# Designing a minibinder for a GNAT family protein

The target was an Actinomycetes protein of the GNAT (GCN5-related N-acetyltransferase) family, possibly a single domain of it. Its binding site combined helices, strands and loops, with aromatic side chains among polar ones. All structures and binding outcomes here came from computation, not experiment.

Target sequence: MKDFDSLRAWGGDLLRGEQVILRPVQPTDTSALAAWWNDTGEAILQQNRIAPRPTHHAESLFDSWSSNDSPGGFGYAIEDHQENLVGHVTLWGLALPARIGTLGIVIGPEYQDQGYGKDAMTIALRLAFEEMGAHKVELQVWEYNTRALGLYSSLGFVEEGRRRAAVFHQSRFYDQVQLGMLQEEYAAGRED

Starting 92-residue binder: GKVTVTLGDLTVVVMLNMQDQVAVEVRNADGDVASPADGQEVSLDADVFVRLDADSHEITIRDGDKTRVLEVSDDALVDPDKQGDYKVYDVN

Co-folded model of the target and the binder:
Amino acid sequence: MKDFDSLRAWGGDLLRGEQVILRPVQPTDTSALAAWWNDTGEAILQQNRIAPRPTHHAESLFDSWSSNDSPGGFGYAIEDHQENLVGHVTLWGLALPARIGTLGIVIGPEYQDQGYGKDAMTIALRLAFEEMGAHKVELQVWEYNTRALGLYSSLGFVEEGRRRAAVFHQSRFYDQVQLGMLQEEYAAGRED
Amino acid sequence: GKVTVTLGDLTVVVMLNMQDQVAVEVRNADGDVASPADGQEVSLDADVFVRLDADSHEITIRDGDKTRVLEVSDDALVDPDKQGDYKVYDVN
């Protein structure tokens, strides 16, 4: 009985944070998600090159990231308390024996710097470590994306290395920073 | 944008991840899963090994003494109307 009630509450709250919820992508989300993906000022912060795509190609990427038909990952829309779509979060690659998942996140430009990214990542880490059994969660960040680096440091991610000179912009090369979090590091942070 | 290919008992799914990198997942009939990183070869089961070469968009599947290569075009991973634009080769 206690396990029944506590596990039912766990399931009901699993995708809920303080400011946002994670929910399945709906057909009405994909045009906004595609527009954010094609915004060249945002693309330079995340993508390998600035190459906006026809809208339906970008929509198709989010459809494939959101199908939730594999135990090795997930893709969810991020929604605020006013039912606004504010972003998208994915995990991929979680498989035996290493059980390492890679996270990606997009927050719409008008929703940035409001704590939505941190809250969504907190839900995603809980899902990866506590429900999916991840040993490790990884992500990659371009060195000039200082907002994302600050966010991930505040969540307890640890820099593990760099892919040197991995992207080219404005006649200069930049590094890709490799970040990771082990399950025991995640668990230690939850203890206060 | 993903490409799903059936090769005998294997299901191969290829897509781009949010870092615009090629990602692959291979499943067998028993539910075993392999998801190699770029340049990595991993075991799916006792007889089957899977390798990803992300730069060339090639997935190499070694199954006993047979080797097959799945090559996926750039367009197949992004254009929903071209998800069938891939080739499979025997490399024995």
């Amino acid at each position: 009985m206690k396990d029944f009630d506590s596990l039912r509450a766990w399931g009901g709250d699993l995708l809920r944070g303080e400011q946002v919820i994670l929910r399945p992508v709906q057909p009405t989300d994909t045009s906004a998600l595609a527009a954010w993906w094609n915004d060249t000022g945002e693309a330079i912060l995340q993508q390998n090159r600035i190459a906006p795509r026809p809208t339906h190609h970008a929509e198709s990427l989010f459809d494939s990231w959101s199908s939730n038909d594999s135990p090795g990952g997930f893709g969810y829309a991020i929604e605020d308390h006013q039912e606004n779509l504010v972003g998208h979060v994915t995990l991929w690659g979680l498989a035996l024996p290493a059980r390492i998942g890679t996270l990606g996140i997009v927050i719409g430009p008008e929703y940035q710097d409001q704590g939505y990214g941190k809250d969504a990542m907190t839900i995603a880490l809980r899902l990866a470590f506590e429900e999916m059994g991840a040993h490790k969660v990884e992500l990659q960040v371009w060195e000039y994306n200082t907002r994302a680096l600050g966010l991930y440091s505040s969540l307890g991610f640890v820099e593990e290395g760099r892919r040197r000179a991995a992207v080219f912009h404005q006649s200069r090369f930049y590094d890709q920073v490799q970040l990771g979090m082990l399950q025991e590091e995640y668990a230690a942070g939850r203890e206060d | 944008g993903k490409v799903t290919v059936t090769l005998g008992d294997l299901t191969v799914v290829v897509m781009l991840n949010m870092q615009d990198q090629v990602a692959v997942e291979v499943r067998n009939a028993d539910g075993d899963v392999a998801s190699p990183a770029d340049g990595q070869e991993v075991s799916l089961d006792a007889d089957v090994f899977v390798r990803l070469d992300a730069d060339s968009h090639e997935i190499t599947i070694r199954d006993g003494d047979k080797t097959r290569v799945l090559e996926v075009s750039d367009d197949a991973l992004v254009d929903p109307d071209k998800q069938g634009d891939y080739k499979v080769y025997d490399v024995n």

Initially, the binder's M18 lay against the target's W37, W65, H88, T90 and G104 to V106, while its N17 and A23 touched target W92. Binder residues 1 and 2 met target S60, S64 and D69, and residues 78 to 80 met target R53, H56, H57 and S60. Each mutant was made from, and compared with, the best design so far, called the incumbent. All mutations were in the binder.

## 1. Positions 1 and 18

Changing G to L at position 1 and M to V at position 18 shifted predicted binding very unfavorably. No reliable pose emerged. G1 had hydrogen-bonded to target S60 through its backbone, and M18 had reached from a loop into a largely nonpolar pocket. Short, branched valine may have fitted that pocket poorly, although the leucine could also have contributed.

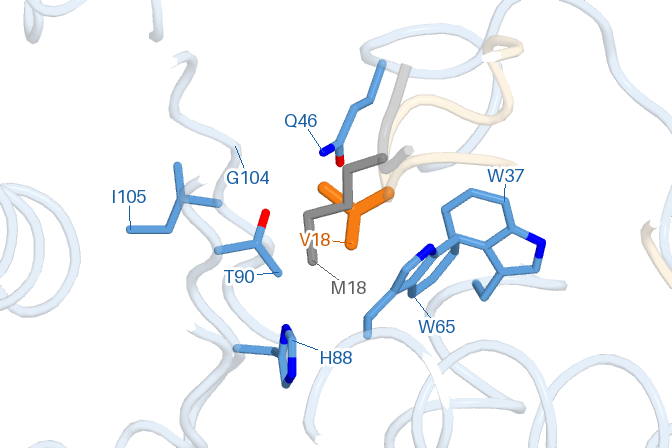
M to V at position 18, with the old side chain gray, the new one orange and target residues, including W37, W65 and T90, blue. In every panel, a dashed line is a polar contact in that particular model; the description keeps to bonds found in a majority of the models.

## 2. Positions 78 and 79

V to W at position 78, with D to N at position 79, was expected to leave binding about unchanged. The helical W78 rested on target R53, as valine had. N79 added a hydrogen bond to target H57, but binder P80 lost contact with target H56. The extra bulk and new bond brought no evident net benefit.

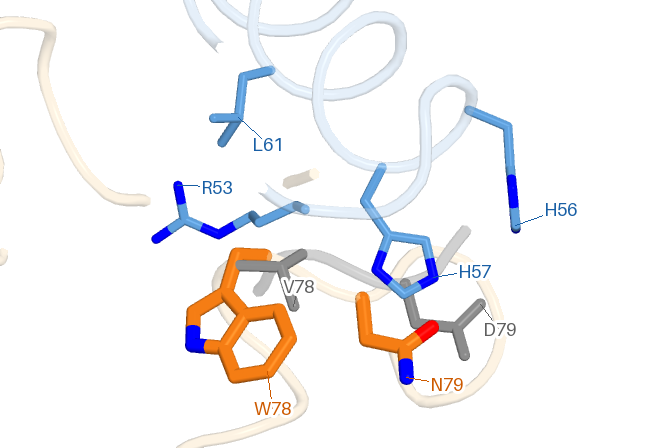
V to W at position 78 and D to N at position 79, beside target R53, H56 and H57.

## 3. Positions 79 and 80

For D to L at position 79 and P to Y at position 80, the model gave severely impaired binding. It found no dependable pose. These loop residues had lain against target H57, with P80 also touching H56 and S60. Replacing compact, rigid proline with tyrosine may have crowded the target helix, but both mutations remained suspects.

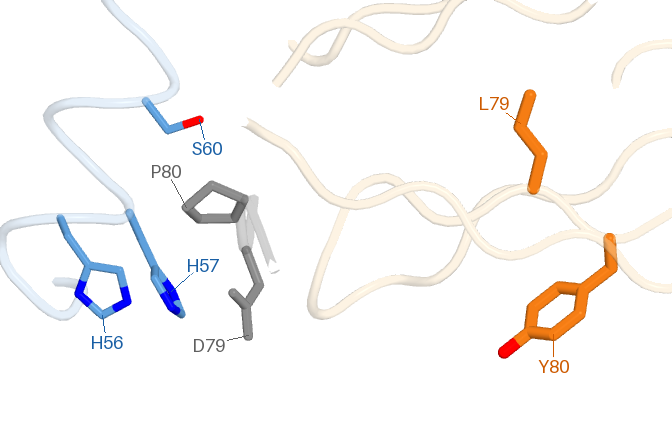
D to L at position 79 and P to Y at position 80, overlaid on the earlier pose near target H56, H57 and S60.

## 4. Positions 1 and 23

With G to A at position 1 and A to V at position 23, predicted binding got better. A1 kept the backbone bonds to target S60 and added one to S64, which binder M15 now touched too. On the third strand, V23 presumably offered target W92 more nonpolar surface than alanine had. This mutant became the incumbent.

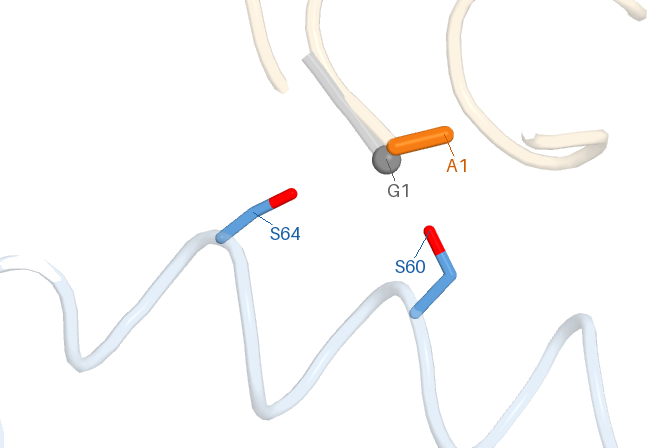
G to A at position 1, beside target S60 and S64.

## 5. Positions 23, 75 and 78

Together, V to E at position 23, D to E at position 75 and V to L at position 78 shifted modelled binding favorably. E23 both packed against and hydrogen-bonded to target W92. In the helix, E75 formed a salt bridge with target R53, perhaps through its longer reach, while L78 maintained packing there.

Elsewhere, binder K2, Q19 and R27 gained hydrogen bonds to target S64, N48 and D69, respectively, although A1, M18 and D20 lost some contact. All three mutations were carried forward.

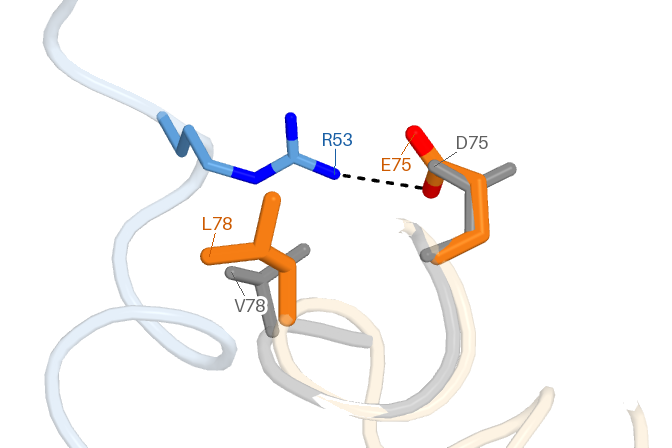
D to E at position 75 and V to L at position 78, beside target R53.

## 6. Positions 1 and 20

The prediction for A to G at position 1 and D to G at position 20 was essentially unchanged binding. D20 had only grazed target N48, so probably had little to lose. Backbone bonds to target S64 and N48 disappeared, but G1 still bonded to target S60. Either small residue seemed acceptable at position 1, and the incumbent stayed.

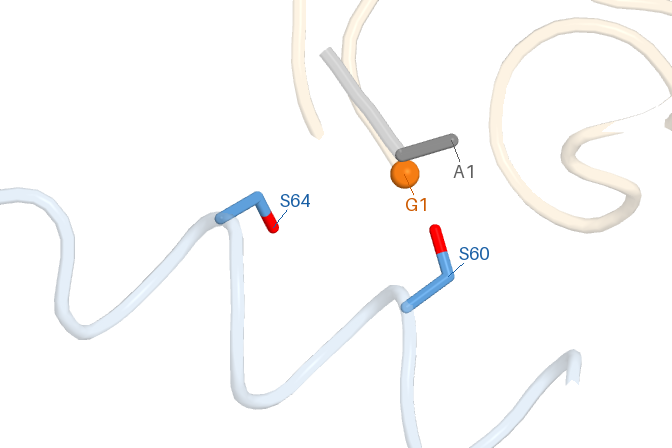
A to G at position 1, near target S60 and S64.

## 7. Positions 1 and 16

A to I at position 1, with L to M at position 16, impaired binding in the model. I1 added packing against target S60 and L61, and M16, on the second strand, preserved the backbone bond to target W65. Binder K2, however, lost its backbone bond to target S64. The bulkier terminus may have disturbed its neighbor.

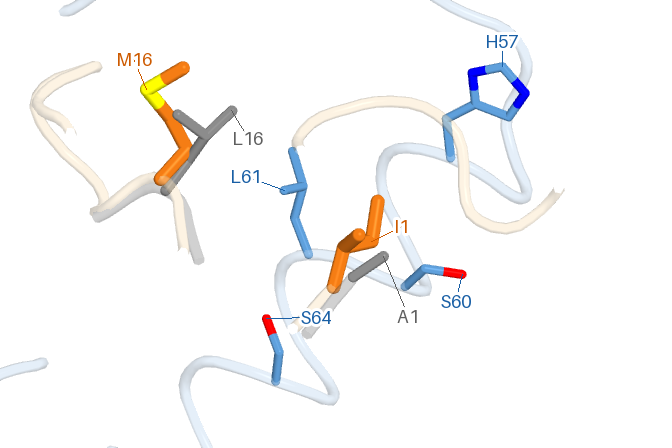
A to I at position 1 and L to M at position 16, near target H57, S60, L61 and S64.

## 8. Positions 18 and 27

When M changed to W at position 18 and R to N at position 27, predicted binding got much worse. W18 retained the pocket contacts and added target Q46, but the shorter N27 lost the bond to target D69's backbone. The E75 salt bridge to target R53 and E23's packing on target W92 also vanished. The rigid indole may have fitted only by displacing the binder.

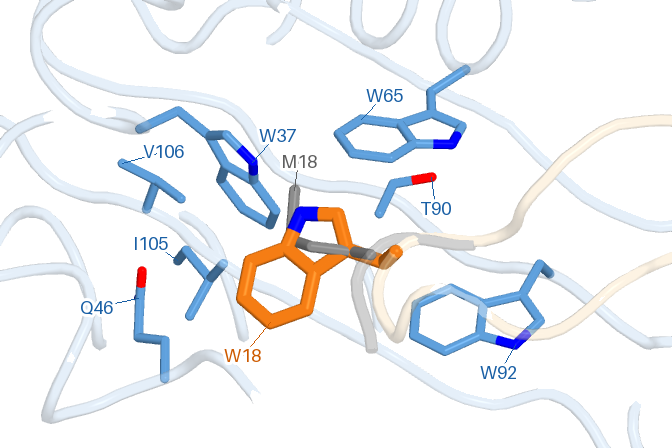
M to W at position 18, among target W37, Q46, W65 and W92.

## 9. Positions 2 and 18

K to E at position 2 and M to L at position 18 moved predicted binding sharply in the unfavorable direction. The complex had no trustworthy pose. K2 had bonded to target S64 and S67 and formed a salt bridge with D69, which glutamate would likely repel. Branched leucine might also have suited the pocket less than flexible methionine.

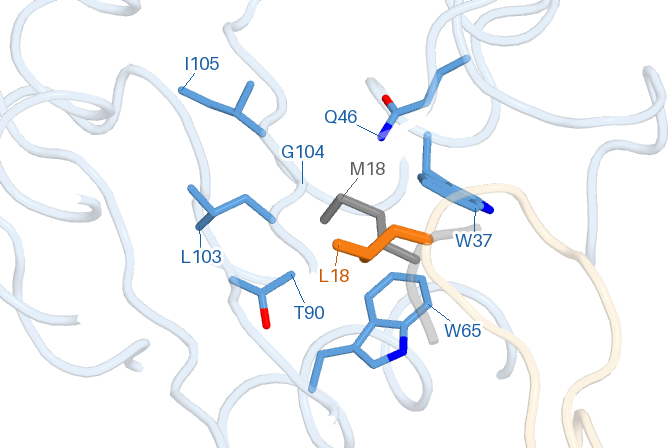
M to L at position 18, among target W37, W65, T90 and I105.

## 10. Positions 25 and 80

E to D at position 25 and P to A at position 80 were expected to weaken binding greatly. D25 kept the hydrogen bond to target S70, but A80 left target H57 and only brushed H56 and S60. Binder residues 1 and 2 lost backbone bonds to that same helix. Although D20 regained a salt bridge with target R53, the pattern suggested that proline had helped seat this edge.

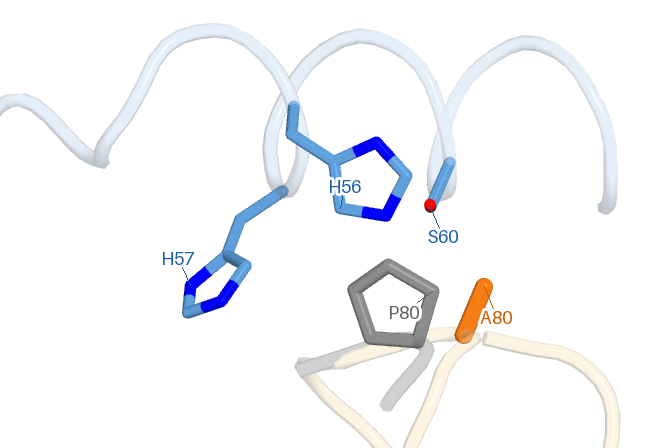
P to A at position 80, facing target H56, H57 and S60.

## 11. Positions 23 and 79

Modelling E to L at position 23 and D to S at position 79 indicated impaired binding. L23 still packed on target W92 but could not hydrogen-bond to it, and S79 scarcely reached target H57. The E75 salt bridge and A1's bonds to target S60 and S64 were lost too, so the cost may have been spread across the interface.

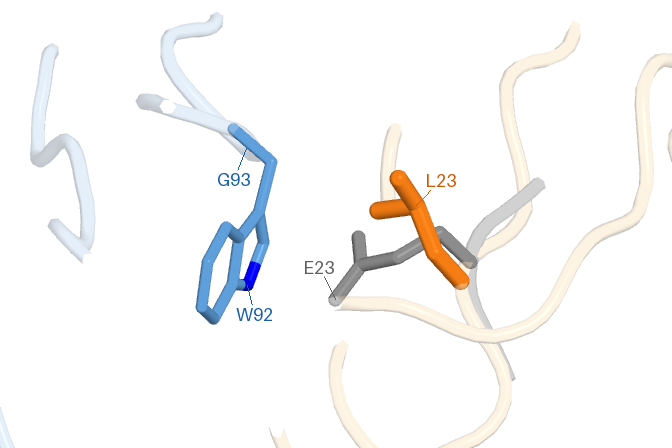
E to L at position 23, beside target W92 and G93.

## 12. Positions 19 and 20

As for Q to N at position 19 and D to E at position 20, computed binding got better. N19 kept its contacts with target N48 and W92 and added a hydrogen bond to Q140. Where D20 had hardly touched target N48, the longer E20 packed against Q47 and N48 and bonded to the latter's backbone and side chain. Both lengths apparently suited this polar rim, and the mutant became the incumbent.

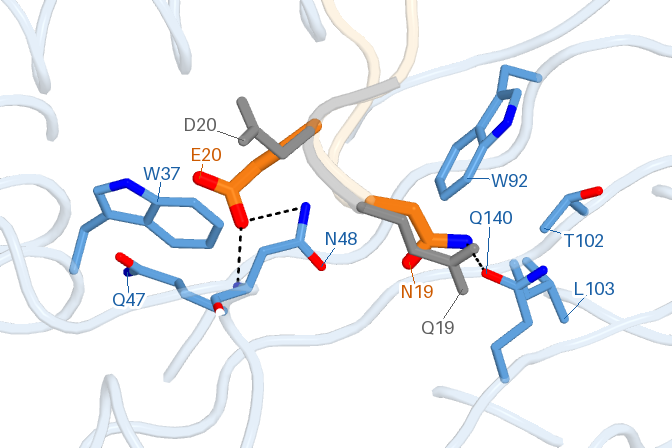
Q to N at position 19 and D to E at position 20, near target Q47, N48, W92 and Q140.

## 13. Positions 17 and 18

Placing N to W at position 17 and M to W at position 18 in the incumbent shifted predicted binding very unfavorably. W17 extended its packing from target W92 to W65 and T90, while W18 lost T90. Despite a new salt bridge from E20 to target R49, binder A1 and K2 lost contacts with the target helix. Adjacent indoles were probably too bulky.

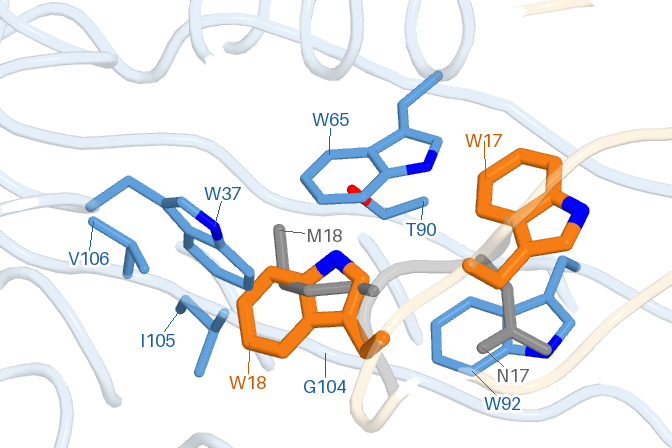
N to W at position 17 and M to W at position 18, among target W37, W65, T90 and W92.

## 14. Positions 17 and 18

N to V at position 17 and M to N at position 18 were predicted to weaken binding drastically. No credible pose remained. N17 had rested on target W92, and M18 had occupied the pocket, where a short, polar amide would plausibly be a poor substitute. Valine's share in the result was unknown.

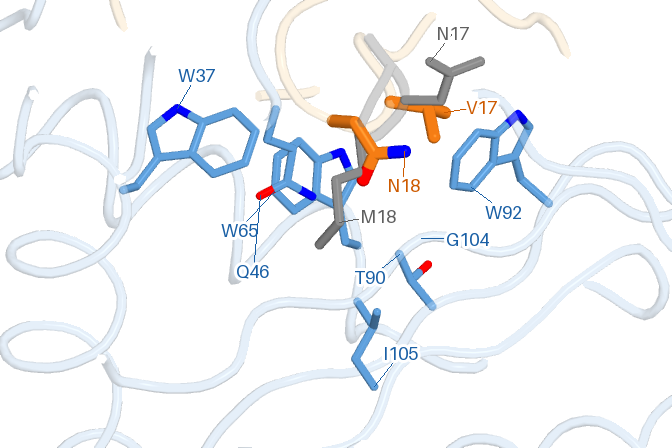
N to V at position 17 and M to N at position 18, overlaid on the earlier pose near target W37, W65 and W92.

## 15. Positions 20 and 23

For E to T at position 20 and E to Y at position 23, the model returned practically unaltered binding. T20 packed on target W37 and Q47 and still bonded to N48. Y23 lay against target W92 and G93, exchanging the bond to W92 for one to G93's backbone. Neutral side chains that both packed and bonded apparently sufficed, but the incumbent stayed.

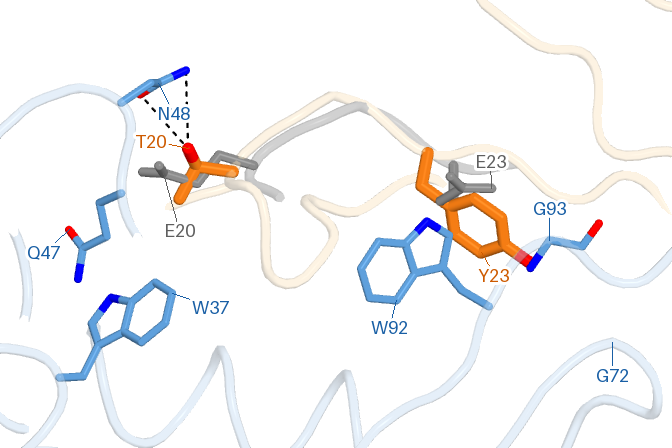
E to T at position 20 and E to Y at position 23, near target Q47, N48, W92 and G93.

## 16. Positions 1, 18 and 25

With A to L at position 1, M to L at position 18 and E to H at position 25, predicted binding got far worse. L18 gained target Q46 but lost I105 and V106, suggesting a shallower fit. H25 lost the bond to target S70. L1 packed on target S60 and L61, and, as with isoleucine there, K2 lost its backbone bond to target S64.

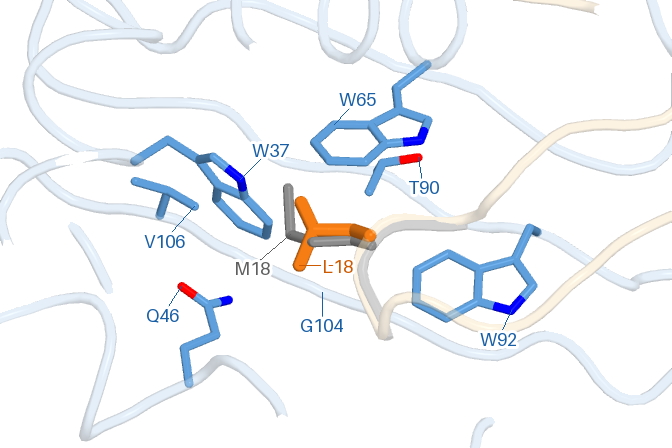
M to L at position 18, among target W37, Q46, W65 and V106.

## What the predictions favored

The best design was mutant 12, with a confidently modelled interface and far better predicted binding than the start. It carried A1, N19, E20, E23, E75 and L78.

Final sequence: AKVTVTLGDLTVVVMLNMNEQVEVEVRNADGDVASPADGQEVSLDADVFVRLDADSHEITIRDGDKTRVLEVSDEALLDPDKQGDYKVYDVN

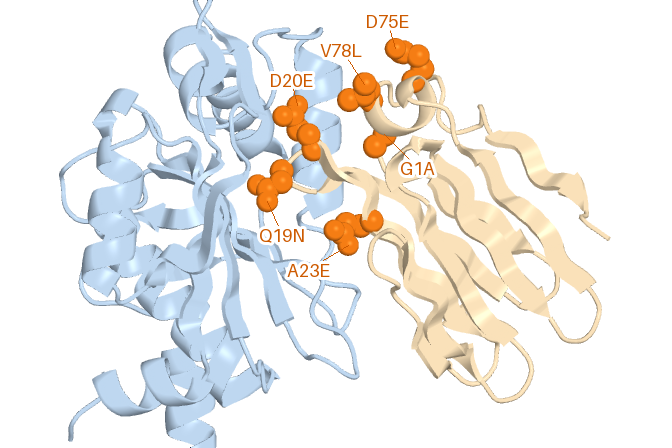
The final complex, with the target pale blue, the binder pale orange and side chains differing from the start as orange spheres.

Above all, the predictions favored slender, nonpolar methionine at binder position 18, reaching past target W37 and W65 to I105 and V106. Every mutant replacing it fared far worse, though each carried other mutations too.

Around this anchor, they favored polar residues at binder positions 19 and 20 for target Q140 and N48, and a side chain at 23 that both packed on target W92 and hydrogen-bonded nearby. The best design also paired K2 with target D69, E25 with target S70, R27 with target D69's backbone, and E75 and L78 with target R53. A small residue at position 1, with D79 and P80, suited the target's H56 to S64 helix.

The changes to avoid, as far as combined mutations could show, were bulk at position 1, a negative charge at 2, and any replacement of M18 or P80.